Designing a Minibinder for a Tryptophan-Rich Site on a PadR Family Regulator

How does a small protein hold on to a surface that is greasy in one place and charged in the next? The site here displays several tryptophans and tyrosines, which favor flat, hydrophobic partners. Around them lie a positively charged stretch, an exposed glutamate, and glycines whose backbone is open to hydrogen bonding. A binder has to satisfy all of these at once, and a side chain that suits one patch may be wasted a few residues away.

The target is a PadR family transcriptional regulator, or possibly one domain of it. The binder is a minibinder of 93 residues. Everything said here about structure or binding comes out of a prediction model, and none of it has been measured in a laboratory.

Target sequence: MGMGTEKRRGGLRYWILNLLYEKNLNGAKIMDEMEKQTMGWWRPSPGSVYPMLESMVEDGLITRLKDGKYDLTAKGKSTLETTGMRFGRTPRTVEGILGEISGFLSLLEDTVDSEIEKNERIRDQLEKLSERMLNLSRKF

Starting binder sequence: PSVAERRFRRLLRALRRDSPIAYRFFMDFFIDNFLPRFRRRRRGRTREERAEIRAAFMAAAVHALASYIERFLRRSGGGSRRLRAALARYRRQ

A model of the two together, with the target as the first chain:
Amino acid sequence: MGMGTEKRRGGLRYWILNLLYEKNLNGAKIMDEMEKQTMGWWRPSPGSVYPMLESMVEDGLITRLKDGKYDLTAKGKSTLETTGMRFGRTPRTVEGILGEISGFLSLLEDTVDSEIEKNERIRDQLEKLSERMLNLSRKF
Amino acid sequence: PSVAERRFRRLLRALRRDSPIAYRFFMDFFIDNFLPRFRRRRRGRTREERAEIRAAFMAAAVHALASYIERFLRRSGGGSRRLRAALARYRRQ
Repeated sequence: MGMGTEKRRGGLRYWILNLLYEKNLNGAKIMDEMEKQTMGWWRPSPGSVYPMLESMVEDGLITRLKDGKYDLTAKGKSTLETTGMRFGRTPRTVEGILGEISGFLSLLEDTVDSEIEKNERIRDQLEKLSERMLNLSRKF
Repeated sequence: PSVAERRFRRLLRALRRDSPIAYRFFMDFFIDNFLPRFRRRRRGRTREERAEIRAAFMAAAVHALASYIERFLRRSGGGSRRLRAALARYRRQ
């Protein structure tokens, strides 16, 4: 959910993962931290945060603990750490690059799920990327 | 451009250079969530009030970005020397 008010949910999901990386938080504390980090300029509503948290649980990124706090799963940690990897001057590994691709795909999926504009150019680009990935897989 | 705005752009450039993905996620958050609050607060305001709101917004924006970069650096095993230096420069102010 979140379609009518937030078009790009990947940034918000990533921000939540960032918060939970440092410590376990419940939904109220997540909202408090977001407000604090923006000096009071932005506090997400419960109507946007709790559905987002439920979606993240369903996607296996976070888990709900018995005390009502959320914690990162291994997938959530991997997603966050892969997305945060340096693209600096050191050589990249195939595994690292695939992790980055996976992160961008997750962002794209979140964007598409929120609002989809019919666009044949986008569809064509996705189909071409899919073909390239298939060709790459055949080399292994 | 204000001091906060210059600091914001400087940190953004450093982040983009160090991790385009982390930059993209910050910008998605900023555009979708933070920027609309700025636009809402400016409606119906005088020119001088809008200038004050912009100054406060830019201070908050650079604070949010600096906090974001700090967390990014803690989990990424160091990040680039340039990004770390840019954050340190901001923190000294």

Two binder helices do most of the work. The second helix runs past target residues Gly10, Gly11, Trp41 and Trp42, while the third faces Trp15, Glu22, Gln37, Thr38 and Met39. Each mutant below is compared with the parent, meaning the best design so far, and a swap is kept only when its mutant ranks higher.

What happens when binder isoleucine 31 to arginine is combined with arginine 71 to phenylalanine? Ile31, on the second helix, has no steady contact with the target. Arg71, on the third, lies against target Glu22. The mutant ranks level with the parent, which stays unchanged. Arg31 still finds no partner, while Phe71 now touches target Asn18, Leu19, Glu22 and Gln37. Perhaps the wider contact of the ring is offset by losing a positive charge beside a glutamate.

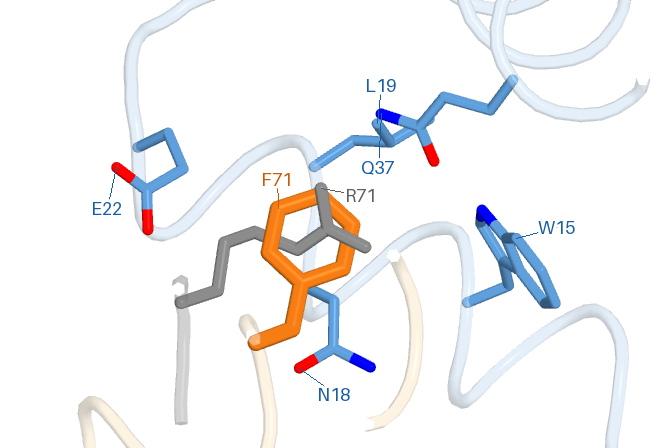
Binder arginine 71 to phenylalanine is shown with the old side chain in gray, the new one in orange, and target residues Trp15, Asn18, Leu19, Glu22 and Gln37 in blue. Only one of the repeated predictions is pictured each time, with dashes for its possible hydrogen bonds; the description keeps to bonds found in a majority of the models.

Now consider four swaps together: phenylalanine 34 to leucine, histidine 63 to asparagine, alanine 64 to valine, and serine 67 to valine. In the parent, Phe34 touches target Thr38 and Trp41, His63 touches Gln37 and Met39, Ala64 meets Thr38, and Ser67 meets Gln37. Does the set help? It makes no clear difference, and the parent stands. Leu34 keeps Thr38 but gives up Trp41, Asn63 keeps only Met39, Val64 reaches Trp15 as well as Thr38, and Val67 has no steady contact. Small gains and losses may cancel, but the group cannot show which swap does what.

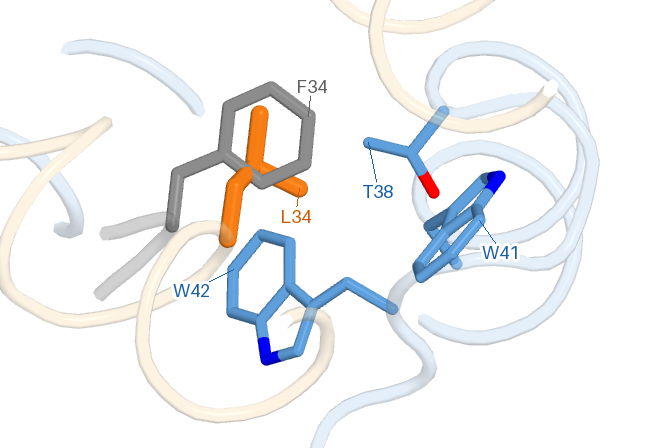
Binder phenylalanine 34 to leucine is shown with target residues Thr38, Trp41 and Trp42.

Can polar side chains serve in a site this aromatic? This mutant carries phenylalanine 25 to glutamine, arginine 37 to glutamine, alanine 56 to serine, and phenylalanine 72 to valine. Phe25 sits against target Gly10, Gly11, Tyr14 and Thr83, Arg37 against Trp42, and Phe72 against Gly84, while Ala56 only grazes Trp41. The mutant ranks higher, so all four swaps carry forward. Gln25 keeps Tyr14 and Thr83, and its side chain hydrogen-bonds to the backbone of Thr83. Ser56 hydrogen-bonds to Trp41, Gln37 stays on Trp42, and Val72 touches nothing steadily. The binder also shifts: Arg41 gains a hydrogen bond to the backbone of Trp41 and Ile53 reaches that tryptophan, while Asp18 loses its salt bridge with target Arg86. The new polar contacts may contribute, though no single swap can be credited.

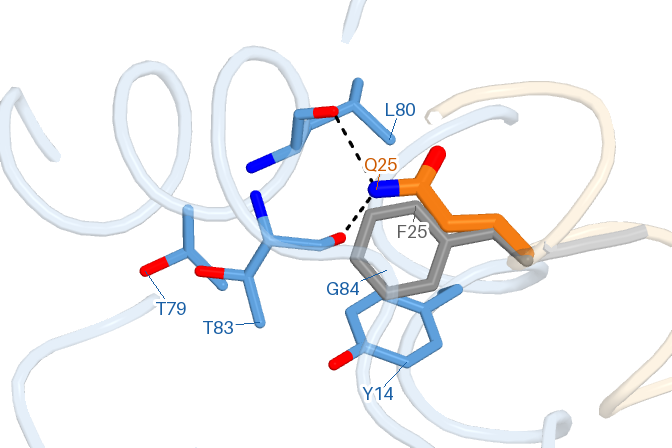
Binder phenylalanine 25 to glutamine is shown with the old binder laid onto the new pose, beside target residues Tyr14, Thr79, Leu80, Thr83 and Gly84.

Does Arg41 need its charge? The next mutant pairs arginine 41 to valine with arginine 71 to tyrosine. In the new parent, the Arg41 side chain hydrogen-bonds to the backbone of target Gly40 and Trp41 and lies along Trp41, while Arg71 touches Asn18 and Glu22. The result ranks far lower, and both swaps are dropped. The model no longer settles on a trustworthy placement, so there are no new contacts to read. Valine cannot form the hydrogen bonds that arginine made, which is a plausible cause, but the tyrosine came along too.

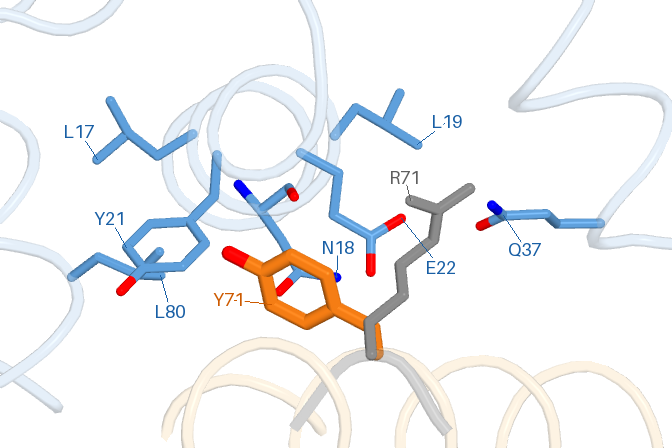
Binder arginine 71 to tyrosine is laid onto the earlier design's pose, near target residues Leu17, Asn18, Leu19, Tyr21, Glu22, Gln37 and Leu80.

Try that tyrosine in other company: phenylalanine 57 to tyrosine with arginine 71 to tyrosine. Phe57 rests on target Trp41, and Arg71 again touches Asn18 and Glu22. Would you expect another collapse? Instead the mutant ranks about even with the parent, which is retained. Tyr57 stays on Trp41, while Tyr71 touches Asn18, Leu19, Glu22 and Gln37 and hydrogen-bonds to Gln37. The pose moves a little, bringing binder Arg74 against Glu22. Since both new residues are aromatic, keeping a ring on Trp41 may be why little is lost.

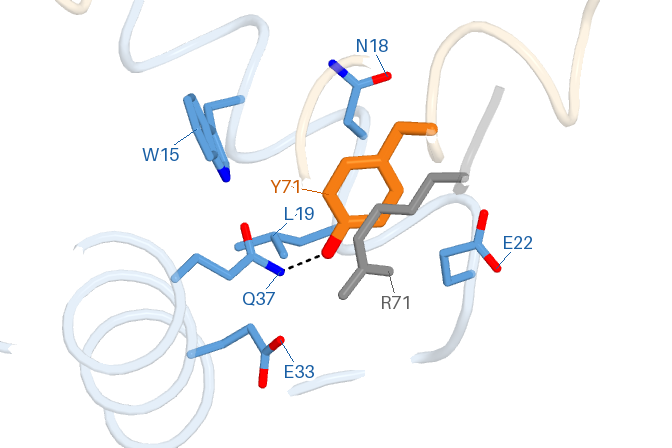
Binder arginine 71 to tyrosine is shown with target residues Trp15, Asn18, Leu19, Glu22, Glu33 and Gln37.

What if phenylalanine 34 to leucine is joined to arginine 71 to phenylalanine? Phe34 touches target Thr38 and Trp41, and Arg71 touches Asn18 and Glu22. This pair ranks higher, and both swaps enter the parent. Leu34 keeps only Thr38. Phe71 holds Asn18 and Glu22 and adds Gln37, while a shift in pose brings Arg74 against Glu22. A positive side chain near that acid may help, but the two swaps cannot be separated here.

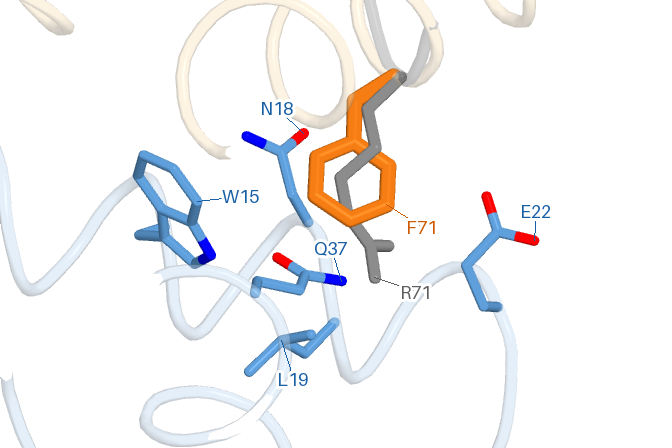
Binder arginine 71 to phenylalanine is shown with the old binder laid onto the new pose, beside target residues Trp15, Asn18, Leu19, Glu22 and Gln37.

Can a residue that never meets the target matter? Take leucine 65 to alanine, on the third helix, where the leucine has no steady target contact. The mutant ranks higher than its parent, and Ala65 is kept. Alanine touches nothing on the target either. Elsewhere, binder Tyr68 gains a hydrogen bond to target Asn18, and Phe71 lets go of Gln37. These contacts do not clearly explain the gain; an indirect effect through the shifted pose is possible.

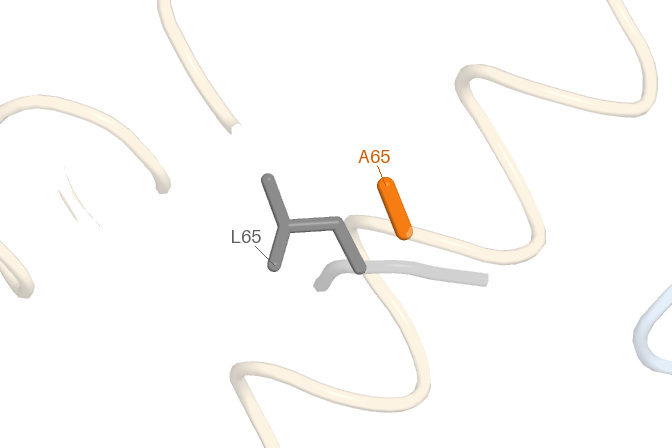
Binder leucine 65 to alanine is shown, with no target residue close enough to be drawn.

Next door, what does alanine 64 to valine do on its own? Ala64 makes only slight contact with target Trp15, Gln37 and Thr38. A larger hydrophobic side chain might seem a natural fit, yet the mutant ranks far lower, and alanine stays. Val64 does sit firmly against Trp15 and Thr38, but three neighbors lose contacts: Phe26 with Trp15, Ser56 with Trp41, and Ser67 with Gln37. The extra bulk may disturb its surroundings in this parent, although so large a drop is more than the contacts explain.

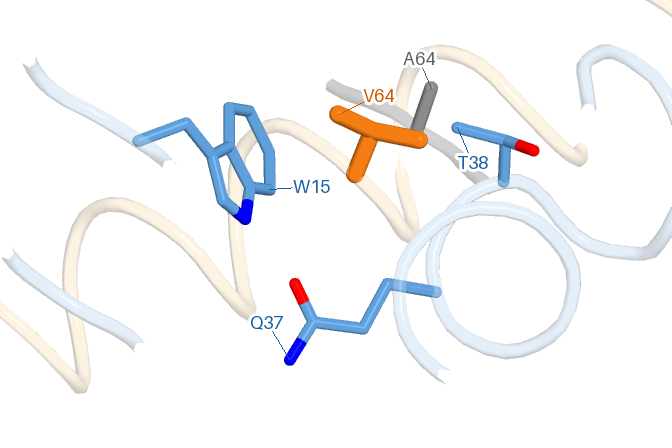
Binder alanine 64 to valine is shown with target residues Trp15, Gln37 and Thr38.

Does position 34 need to be greasy? Test leucine 34 to serine, where the leucine rests on target Thr38. The mutant falls far below the parent, so leucine remains. Ser34 has only a faint touch on Thr38 and Trp42. As the binder shifts, Phe29 loses Thr38, Gln37 loses Trp42, and Arg41 loses its hydrogen bond to the backbone of Trp41, while Ser76 picks up Phe87. A small polar side chain probably cannot replace leucine's hydrophobic bulk.

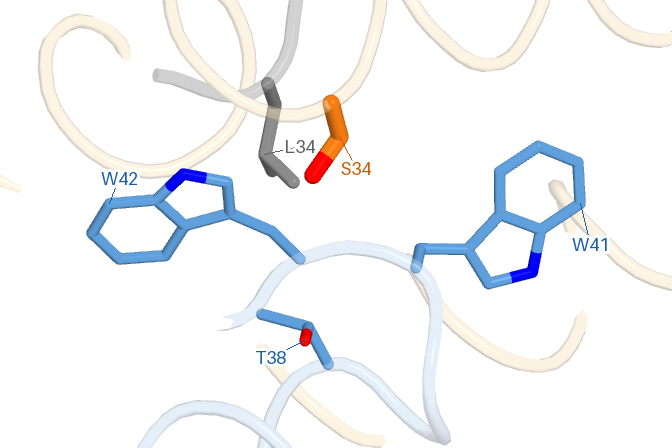
Binder leucine 34 to serine is shown with target residues Thr38, Trp41 and Trp42.

Now swap the other way, from polar to greasy: serine 67 to valine, where the serine touches target Gln37. What should a valine find there? The mutant ranks higher, and Val67 joins the parent. It keeps Gln37 and adds Trp15. A hydrophobic side chain is likely a better companion for that tryptophan than serine's hydroxyl.

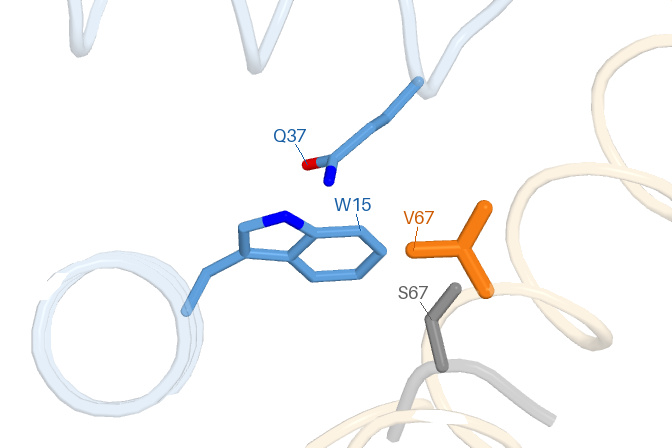
Binder serine 67 to valine is shown with target residues Trp15 and Gln37.

Is any hydrophobic residue good enough against target Trp41? In phenylalanine 57 to methionine, the old ring lies on that tryptophan. Methionine ranks lower, and Phe57 is kept. Met57 still touches Trp41, though the pose shifts. Contact alone is evidently not sufficient; the loss of an aromatic partner for the tryptophan is a reasonable explanation.

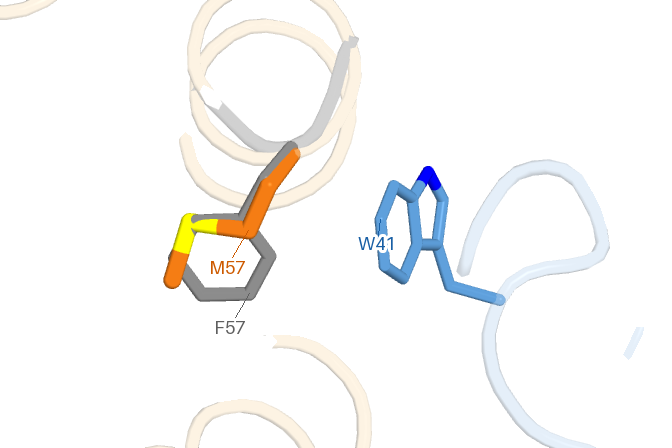
Binder phenylalanine 57 to methionine is shown with the old binder laid onto the new pose, beside target residue Trp41.

With Val67 in place, does alanine 64 to valine behave differently? Ala64 again only brushes target Trp15, Gln37 and Thr38. This time the mutant ranks level, and the parent keeps its alanine. Val64 settles on Thr38. Asp28 reaches Gly10, the Asp32 side chain hydrogen-bonds to the backbone of Gly10, and Tyr68 meets Tyr14. Against that, Phe26 leaves Trp15, Phe29 leaves Gly11, and Gln37 leaves Trp42. The effect of valine here seems to depend on its neighbors.

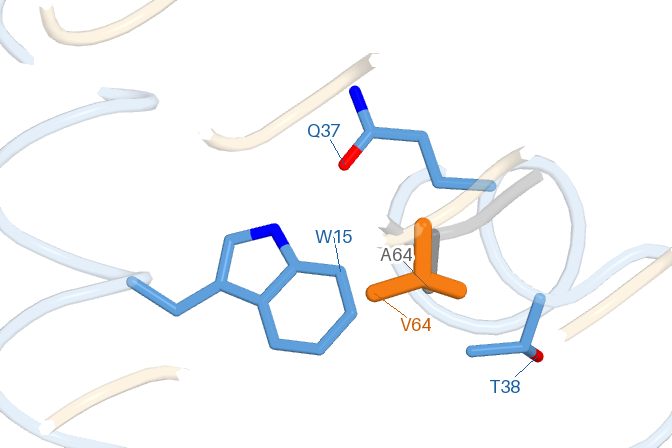
Binder alanine 64 to valine is shown with target residues Trp15, Gln37 and Thr38.

Is every hydrogen bond worth defending? Consider arginine 24 to valine, where the Arg24 side chain bonds to the backbone of target Gly99. Removing it leaves the ranking essentially unmoved, so the parent is unchanged. Val24 has no steady target contact. The lost hydrogen bond probably contributes little to the predicted binding.

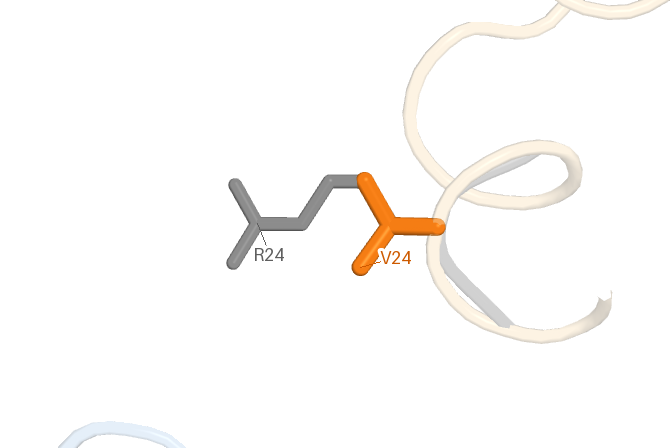
Binder arginine 24 to valine is shown with the old binder laid onto the new pose, and no target residue is close enough to be drawn.

Arg41 offers a contrast. Could arginine 41 to tyrosine make better use of target Trp41? The arginine lies on that tryptophan and its side chain hydrogen-bonds to the backbone of Gly40 and Trp41. The tyrosine mutant ranks lower, and the arginine stays. Tyr41 keeps its contact with Trp41, but both backbone hydrogen bonds are gone. Their loss likely outweighs whatever the aromatic ring offers.

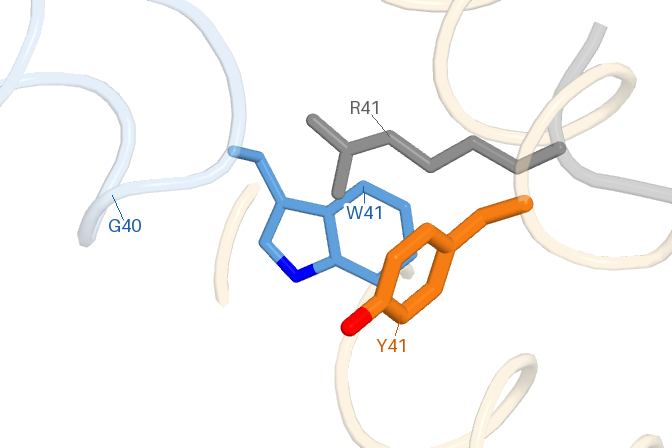
Binder arginine 41 to tyrosine is shown with target residues Gly40 and Trp41.

How much does the edge of the interface count? Isoleucine 21 to glycine strips away a side chain that rests on target Thr83. The mutant neither gains nor loses clear ground, and Ile21 remains in the parent. Gly21 has only a trace of contact with Thr83, and the pose shifts. That single hydrophobic contact appears to carry little weight.

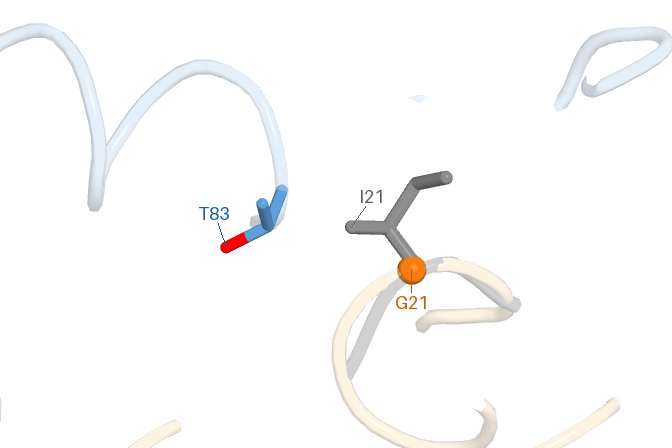
Binder isoleucine 21 to glycine is shown with the old binder laid onto the new pose, beside target residue Thr83.

What about a gentler pair, arginine 24 to lysine with alanine 64 to serine? Arg24 hydrogen-bonds through its side chain to the backbone of target Gly99, and Ala64 lightly touches Trp15, Gln37 and Thr38. The two together rank on a par with the parent, and neither is adopted. Lys24 keeps its charge but has no steady contact, while the Ser64 side chain hydrogen-bonds to the backbone of Gln37. One hydrogen bond lost and another gained may roughly balance.

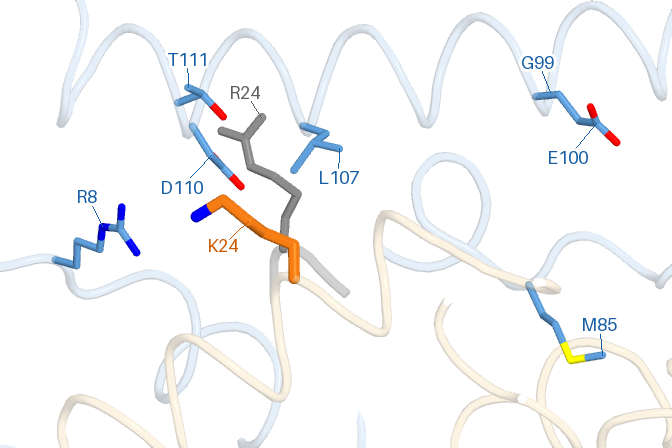
Binder arginine 24 to lysine is shown with target residues Arg8, Met85, Gly99, Glu100, Leu107, Asp110 and Thr111.

Suppose alanine 64 to valine comes with tyrosine 68 to phenylalanine. Ala64 has its usual slight contacts, and Tyr68 lies on target Trp15 while hydrogen-bonding to Asn18. Is losing a hydroxyl a mistake? The pair ranks higher, and both swaps go into the parent. Val64 rests on Thr38, and Phe68 covers both Tyr14 and Trp15. Ala22 gains Tyr14, Asp28 gains Gly10, and the Asp32 side chain hydrogen-bonds to the backbone of Gly10, though Phe26 and Val67 leave Trp15 and Phe29 leaves Gly11. Valine alone ranked level on this same parent, so the phenylalanine, by itself or in partnership, probably matters; its purely hydrophobic ring suits an aromatic patch.

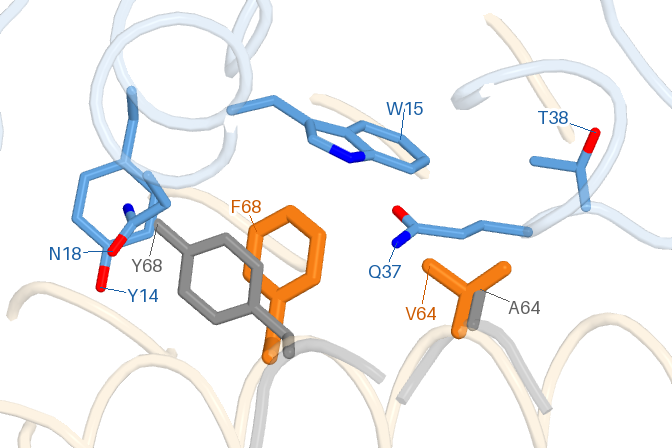
Binder tyrosine 68 to phenylalanine and alanine 64 to valine are shown with target residues Tyr14, Trp15, Asn18, Gln37 and Thr38.

If aromatic rings suit this site, why not add one with glutamine 37 to tryptophan? Binder Gln37 lies against target Trp41. The larger side chain ranks lower, and glutamine is kept. Trp37 stays on Trp41 and its side chain even hydrogen-bonds to the backbone there, but Arg41 loses its hydrogen bond to the backbone of Gly40. The added bulk may interfere with its neighbor.

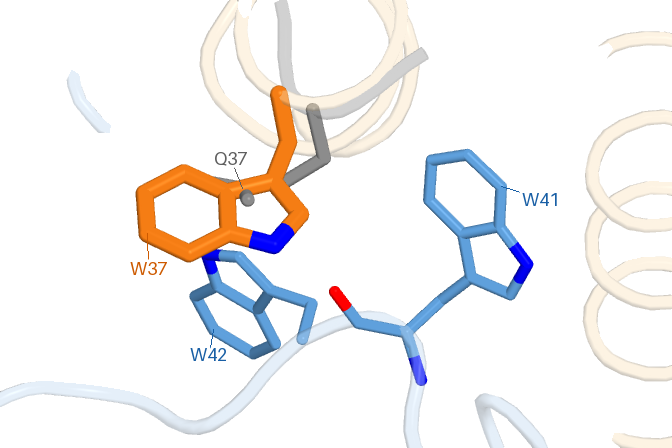
Binder glutamine 37 to tryptophan is shown with target residues Trp41 and Trp42.

Finally, can four positions change at once: arginine 24 to glutamine, asparagine 33 to glutamate, arginine 41 to histidine, and phenylalanine 71 to isoleucine? Arg24 now lacks a steady contact, Asn33 touches target Trp42, Arg41 holds its backbone hydrogen bonds to Gly40 and Trp41, and Phe71 touches Trp15 and Asn18. The mutant ranks far lower, and none of the swaps is kept. Gln24 finds nothing, Glu33 adds a hydrogen bond to Trp42, His41 retains only Trp41, and Ile71 touches Tyr14 and Asn18. The pose shifts, costing Ile21, Ala22 and Asp28 their contacts. The missing Arg41 hydrogen bonds fit the pattern of earlier losses, but the blame cannot be assigned to one swap.

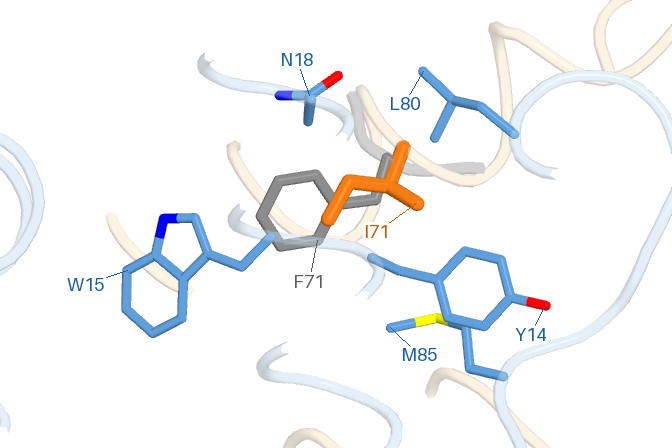
Binder phenylalanine 71 to isoleucine is shown with the old binder laid onto the new pose, beside target residues Tyr14, Trp15, Asn18, Leu80 and Met85.

The best design is therefore the parent that gained Val64 and Phe68. It ranks far higher than the starting binder, and its predicted interface is a confident one.

Final binder sequence: PSVAERRFRRLLRALRRDSPIAYRQFMDFFIDNLLPQFRRRRRGRTREERAEIRASFMAAAVHVAAVFIEFVLRRSGGGSRRLRAALARYRRQ

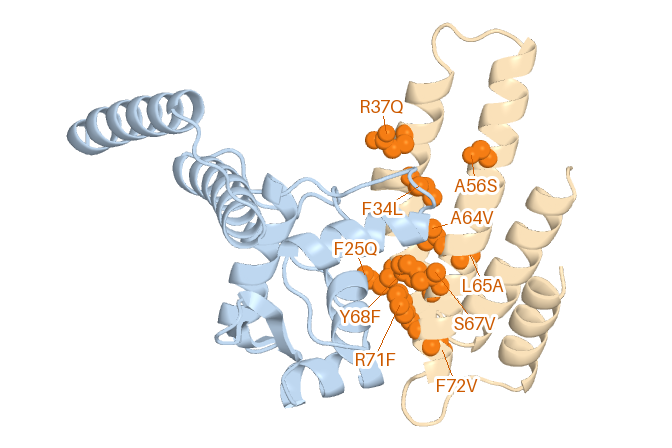
The whole final complex is shown with the target in pale blue, the binder in pale orange, and the side chains that differ from the start as orange spheres.

What does this target want from a binder? Around target Trp41, the predictions favor an aromatic residue at binder position 57: phenylalanine is kept, methionine ranks lower, and tyrosine does no clear harm in a pair. Beside it, position 41 favors arginine, whose side chain reaches the backbone of Gly40 and Trp41. Tyrosine alone ranks lower there, and valine and histidine appear only in groups that fall far behind. Position 37 favors glutamine over bulky tryptophan.

Near Trp15 and Thr38, hydrophobic side chains do well. Leucine at 34 is strongly preferred to serine, even though it is not among the steady contacts of the final model. Valine at 67 improves on serine, and phenylalanine at 68 belongs to a successful pair. Position 64 calls for care, because valine ranges from harmful to acceptable as its neighbors change. Phenylalanine at 71 serves well in the final design, but its own share of the gain is never isolated.

Polar contacts complete the modelled interface. Arg74 forms a salt bridge with target Glu22, Arg75 hydrogen-bonds to Tyr14 and Asn18, and Asp32 reaches the backbone of Gly10. None of these three was varied, so their importance is inferred. Positions 21 and 24 look more forgiving.

The predictions advise against giving up Arg41's backbone hydrogen bonds, putting a small polar residue at 34, or adding bulk merely because the site is aromatic. A new contact is worth having only if its neighbors can keep theirs.